The target was a bacterial DUF4143 domain-containing protein.

Target sequence: FVGGMPKAVSEFREGGNDYALARAVQNDLLNQYDKDFSQYPKKDEIERIRLAFDSIPAHLGRENHRFVFGRIAKGARSRDYEIAIQWIVDSGLATRIYRVDKLSSPLKFYRDLAAFKLFLPDVGLLGAAMGVRPDEVLLSNKGFEEFKGALTEQYVCQQLVAAGNAPFYWSADKGGKAEVGFVVAKEGKVVPLEVKAEENLRAKSLRVIYEKTGLHGVRTSMSDYREQDWMTNVLLWAIGAYFATSE

Starting minibinder: MKSVKFFKEAIKTFKENNDSESDLYILLFALLLLLDEASEEEKKEMIKEFLEVYEEYEKRKKQ

This is the structural model for those sequences.
Amino acid sequence: FVGGMPKAVSEFREGGNDYALARAVQNDLLNQYDKDFSQYPKKDEIERIRLAFDSIPAHLGRENHRFVFGRIAKGARSRDYEIAIQWIVDSGLATRIYRVDKLSSPLKFYRDLAAFKLFLPDVGLLGAAMGVRPDEVLLSNKGFEEFKGALTEQYVCQQLVAAGNAPFYWSADKGGKAEVGFVVAKEGKVVPLEVKAEENLRAKSLRVIYEKTGLHGVRTSMSDYREQDWMTNVLLWAIGAYFATSE
Amino acid sequence: MKSVKFFKEAIKTFKENNDSESDLYILLFALLLLLDEASEEEKKEMIKEFLEVYEEYEKRKKQ
């Protein structure tokens, strides 16, 4: 692709993926963007892009990863940042995962356009961007689990996308608390996918979904591969291969 | 144990490639996941090895 986007992405990968370097690569992409369209003012849009991108780690560090515009900046509204977010996604600096309100094929028809998550390109970048010291993470009881959870979900998202998938997530309608981290189409079927960073976590949402819909879910964890009537467990490191497409 | 062997290979790869801050955090991520399955002896060994890598990384970054 012409216009500097593939070059800037390549420099990002070659530069070792530091968050500060990611900011520099982002700036290079924005400069190329501004250069290509220099005939009208873009300074406000460039700043919105920077603010939206910088907010992604904070969203992923929370229990609920749904993107909330108010976390970008005080008073931020969706209409102010919609273009900025699209640019970030189109440039490959983030992956947008929409909520679906129904677990039916084709999933794209059931997107809730008002609710989505943004993920970074890789788990190492997220770890660096969250800004915690590795020694402090290893000593923290609570921060350890939240940090691990965020990185695990990021890892799964990037592996699914790299394997050729367009994942969504699902959450219950108003009043319900059930959520499934990802929903993927595989071999013509809708597959709810639950991400467990901890070996002993139960797949409660997958059981409920199976009882209501008959859909066979997947849990990914550090436990070995196992099939049951209502769920298959796939080792975390194998999740990309499990969902690999023939494309 | 398999976890310690796996983690030592990840450390070796990290050291051989003069790796970035992002790669350091990938190594940390792998460690955090392996700790759930590890015995107390395995945990101590893996954490010790990681912290040695982290300290060496921090020295190079400051130079």

All structures and effects reported here were computed, and none was measured.

The first candidate carried E21->N, L31->I, E37->I and F50->W, which together were predicted to disfavor complex formation. N21 removed a like-charge pairing with target D18 but lost target A128. The other three positions kept their partners, while binder L32, L33 and L51 each lost one, suggesting looser packing. The starting design remained the template, the best design so far and the basis for further substitutions.

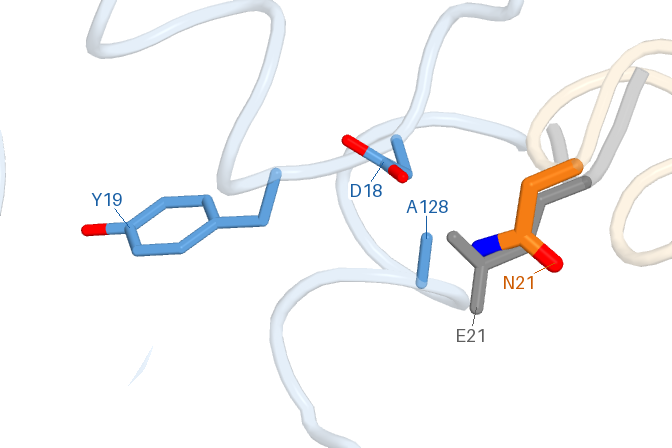
E21->N near target D18, Y19 and A128, with the old side chain gray, the new one orange and target residues blue. Throughout, dashed lines are the polar contacts of just the one model drawn; the discussion ignores those that don't recur across predictions.

In terms of predicted binding, S20->T, L28->Y, D36->N and F50->Y were a large step backward from the template. The candidate could not be placed reliably on the target. Binder L28 and F50 had both rested on target P134 and L138, a nonpolar patch that may not suit tyrosine hydroxyls. N36 also lacked the charge behind D36's salt bridge to target K148.

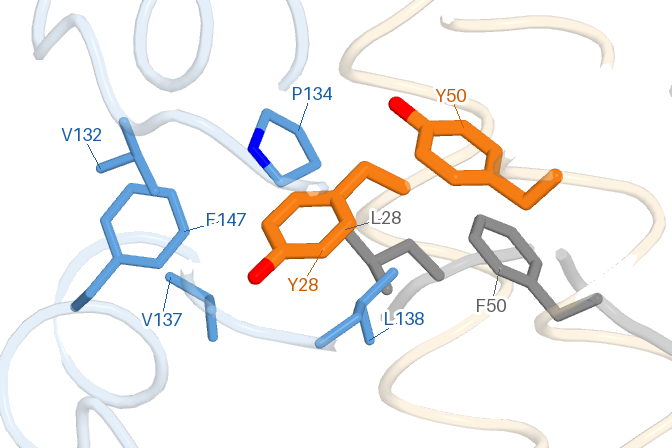
L28->Y and F50->Y beside target P134, L138 and F147.

Given F6->E, N17->R and L33->E, the binder was expected to bind much worse, and no convincing complex emerged. Only L33 had made steady contacts, with target K148, M222, L236 and W237. Placing a charge there might have been costly, but the three effects could not be separated.

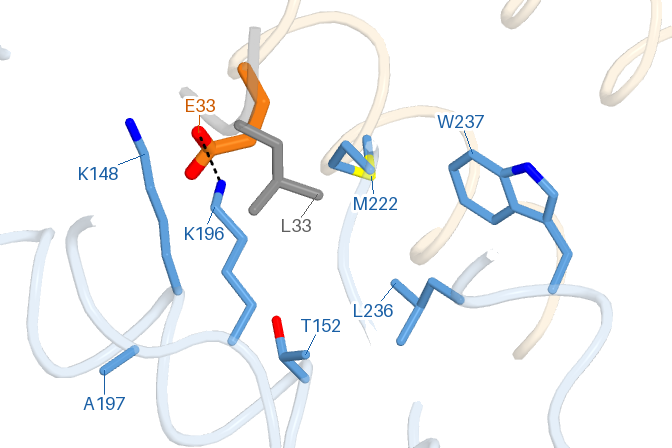
L33->E among target K148, M222, L236 and W237.

Against the target, L24->W, Y25->F and L31->Y made for a far worse predicted binder, whose position was uncertain. Binder Y25 had lain against target G124, G127, A128, P134 and F147 and hydrogen-bonded to the backbone of V132. Phenylalanine lacks the hydroxyl that presumably made this bond. The other substitutions added bulk, including at position 31, which had met target L138.

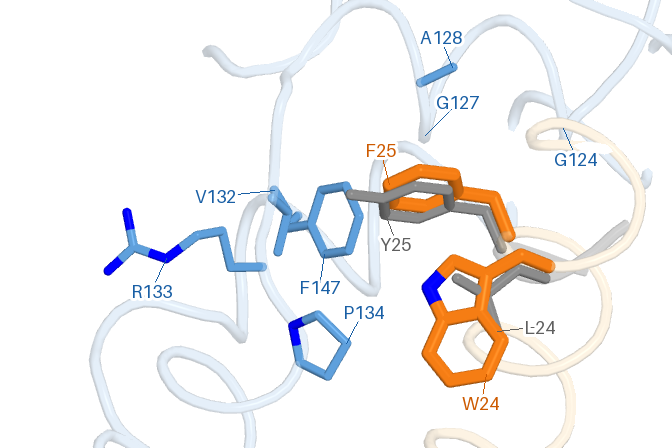
Y25->F and L24->W near target G124, G127, V132 and P134.

Relative to the template, a candidate with Y25->W, L33->D and Y57->F was computed to bind much worse. The binder shifted, and W25 moved from target G124, G127 and A128 toward V137 and L151, losing the backbone hydrogen bond. The short D33 formed a salt bridge with target K148 but no longer reached L236 or W237. Both losses may have mattered, while position 57 stayed clear of the target.

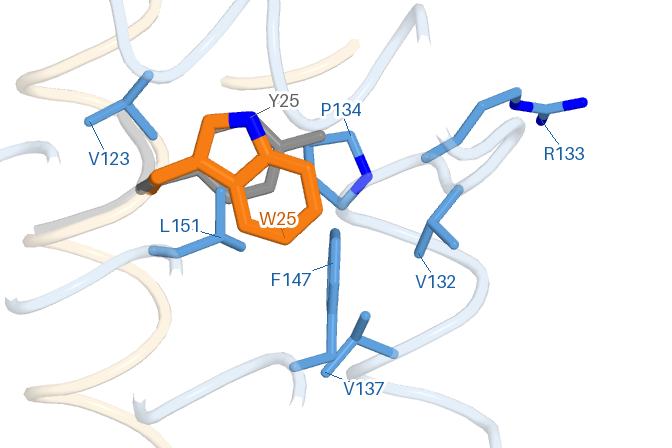
Y25->W near target V132, P134, V137 and L151, with the old binder laid onto the new pose.

N17->R, S22->V and I47->K were expected to favor complex formation, and this candidate became the template. V22 gave up serine's hydrogen bond to the backbone of target L125 and instead packed against G124 and L125, a plausible fit for a small nonpolar group. K47 hydrogen-bonded to the backbone of target L138, which isoleucine had only grazed. R17 made no lasting contact.

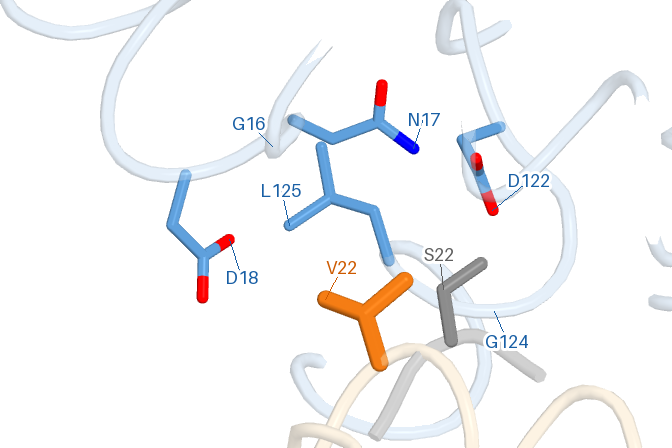
S22->V beside target N17, G124 and L125.

For binding, L33->F with F50->H was predicted to be a major setback, and the complex was poorly defined. A rigid ring may have fitted badly where leucine had sat among target A197, M222, L236 and W237. Histidine also brought polarity to the contact with target P134 and L138.

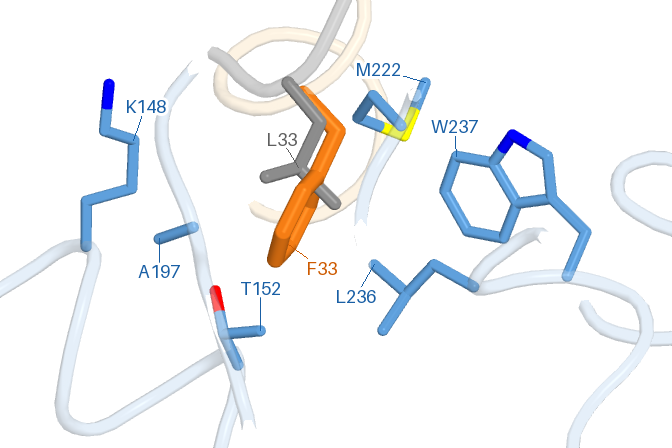
L33->F near target M222, L236 and W237, with the candidate laid onto the template's pose.

With L28->Y, L31->Q, K47->W and Y54->F, the binder was expected to bind far worse. No dependable placement was found. All four positions had touched target P134 or L138. Y28 and Q31 put polar groups against that nonpolar patch, and the tryptophan at 47 replaced the lysine that had bonded to its backbone, so several causes were possible.

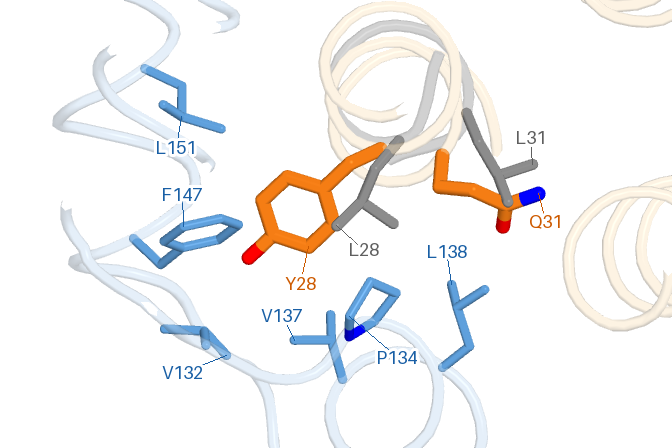
L28->Y and L31->Q near target P134, L138 and F147, with the candidate laid onto the template's pose.

F6->M and F7->K made for a weaker binder in the prediction. Neither phenylalanine had held a steady contact, and their replacements only brushed target Y33. The binder shifted, with its F29 losing target W237 and its L51 losing target L139. The effect may have been indirect, through the packing of the binder's own helices.

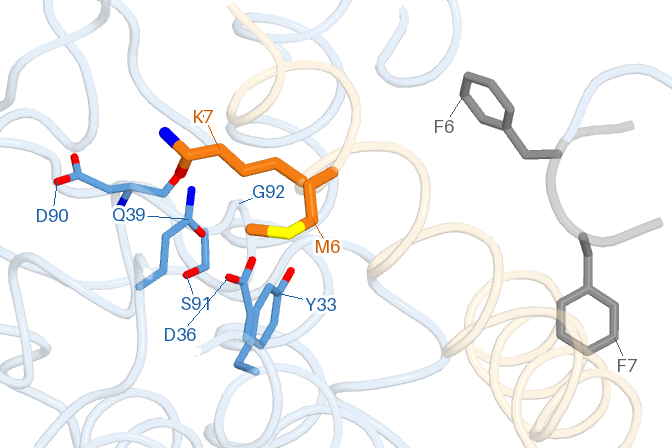
F6->M and F7->K near target Y33, with the old binder laid onto the new pose.

Compared with the template, a candidate with A30->I and L33->E was predicted to bind better, and both substitutions were carried forward. In a shifted pose, E33 still packed against target M222, L236 and W237, while adding a hydrogen bond to T152 and a salt bridge to K196. Glutamate seemed long enough to serve both roles, unlike the earlier aspartate. However, L33->E had also appeared in a much poorer candidate, so its value apparently depended on context. I30 only skimmed target W237, and binder K47 lost its hydrogen bond.

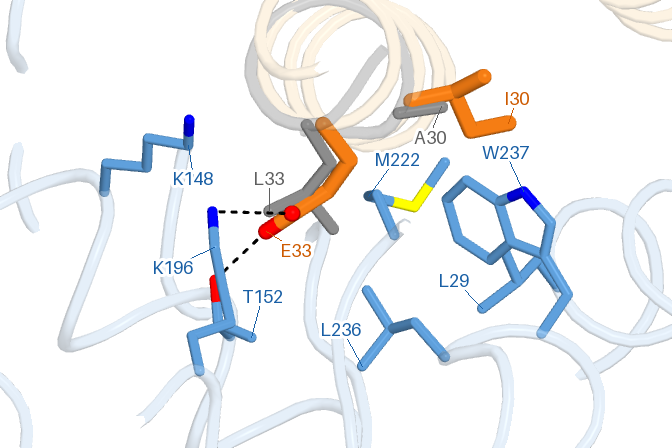
L33->E and A30->I near target T152, K196, M222 and W237, with the old binder laid onto the new pose.

F6->L, L28->R, D36->S and E37->D strongly disfavored complex formation in the prediction, leaving no trustworthy pose. R28 brought a charge to where leucine had met target P134, L138 and F147. S36 could not retain aspartate's salt bridges to target K148 and K196. Positions 6 and 37, which had touched target W237 and M222 respectively, both became smaller.

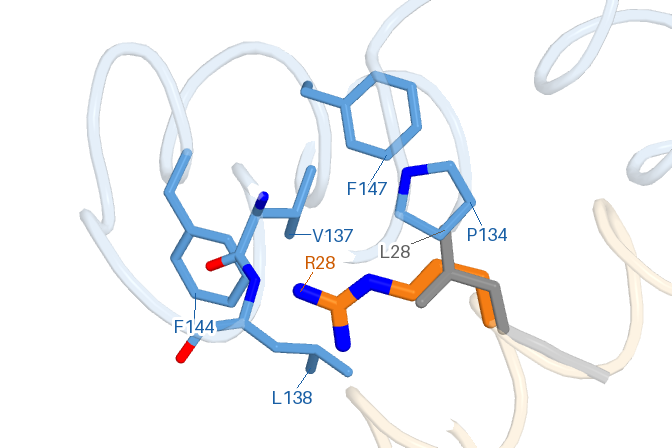
L28->R beside target P134, L138 and F147, with the candidate laid onto the template's pose.

In modelled binding, K5->R with F29->A fell far behind the template, and the binder had no settled position. K5 had made no steady contact, whereas F29 had packed against target V123, L151, T152, Y155 and W237. Emptying this largely hydrophobic site was the likelier cause.

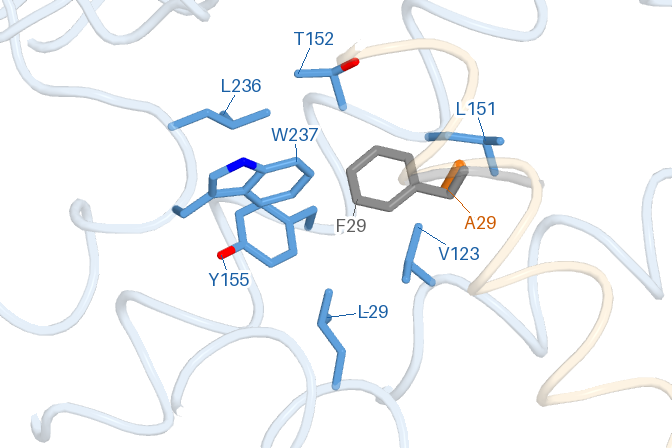
F29->A among target V123, L151, Y155 and W237, with the candidate laid onto the template's pose.

Given F6->E, T13->A, I26->T and E45->I, the binder was expected to bind better, and this became the template. T26 met target F12 and Y19 in place of G124, A13 gained target F12 and R13, and E6 traded target W237 for M5. Smaller side chains at 13 and 26 may have let the binder settle against these helices. I45 stayed out of the interface.

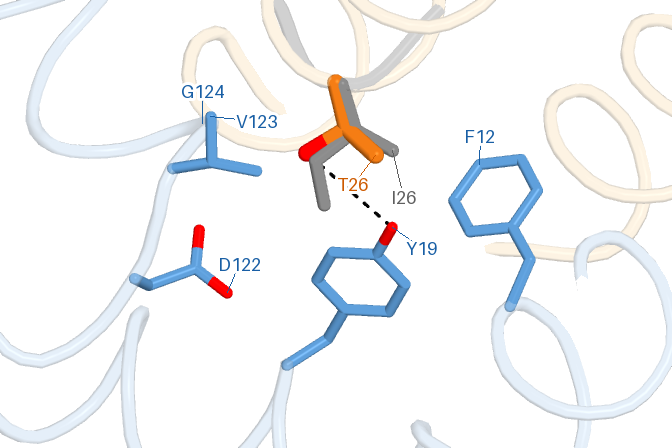
I26->T near target F12, Y19 and G124, with the old binder laid onto the new pose.

R17->Y, E21->I and Y54->D were predicted to make a poorer binder. The pose moved, and Y17 touched target R13 instead of F12 and Y19, although it removed a like-charge pairing with R23. I21 hardly reached target A128. D54 lost tyrosine's packing on target P134 and D135 and sat near the negative charge of D135, which probably repelled it.

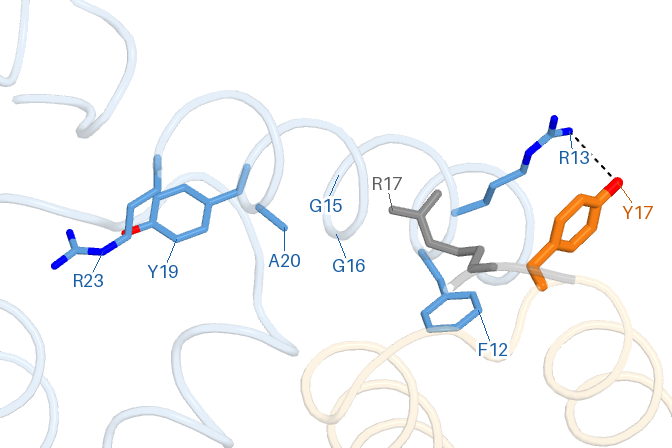
R17->Y near target F12, R13, Y19 and R23.

Relative to the template, a candidate with R17->E, S20->W, E37->D and K47->M was computed to bind much worse. Although opposite in charge to target R23, E17 found no steady partner and lost arginine's packing on target F12 and Y19. W20 made no lasting contact, and the shorter D37 nearly let go of target M222. M47 gained packing on target L138, while binder L51 lost it.

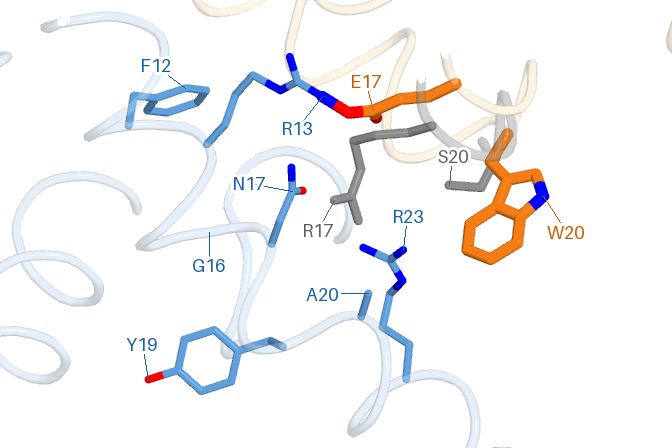
R17->E and S20->W near target F12, Y19 and R23.

The best design overall combined F6->E, T13->A, N17->R, S22->V, I26->T, A30->I, L33->E, E45->I and I47->K. It had a confidently modelled interface and was predicted to bind far better than the start.

Final sequence: MKSVKEFKEAIKAFKERNDSEVDLYTLLFILLELLDEASEEEKKIMKKEFLEVYEEYEKRKKQ

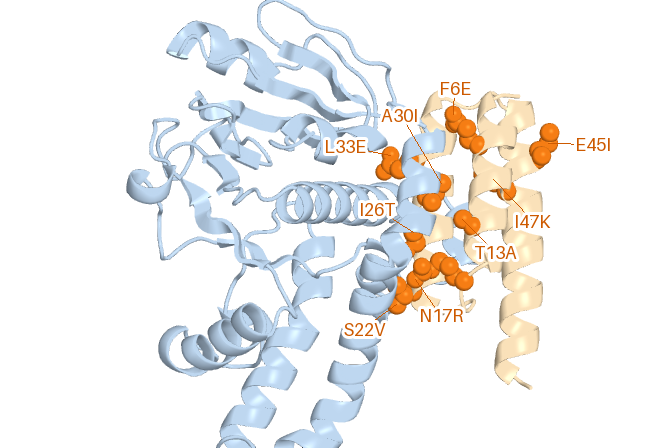
The final complex, with the target pale blue, the binder pale orange and side chains that differ from the start as orange spheres.

The predictions favored an interface centered on the binder's second helix, though no substitution was tested alone. The best design kept tyrosine at 25 to bond with the backbone of target V132, and phenylalanine at 29 against target V123, L151, Y155 and W237. Binder L28, L31, F50, L51 and Y54 covered the patch around target P134 and L138. Glutamate at 33 could both pack and hydrogen-bond near target T152 and M222, with binder D36 and E37 alongside. Small residues at 13, 22 and 26, and arginine at 17, suited the region around target F12, Y19 and G124.

The predictions went against candidates that replaced Y25, shrank F29, put aspartate or phenylalanine at 33, or brought polar or charged groups to 28, 31 or 50. Acid beside target D135 also looked unfavorable. Removing a like-charge pairing was not enough when packing was lost with it.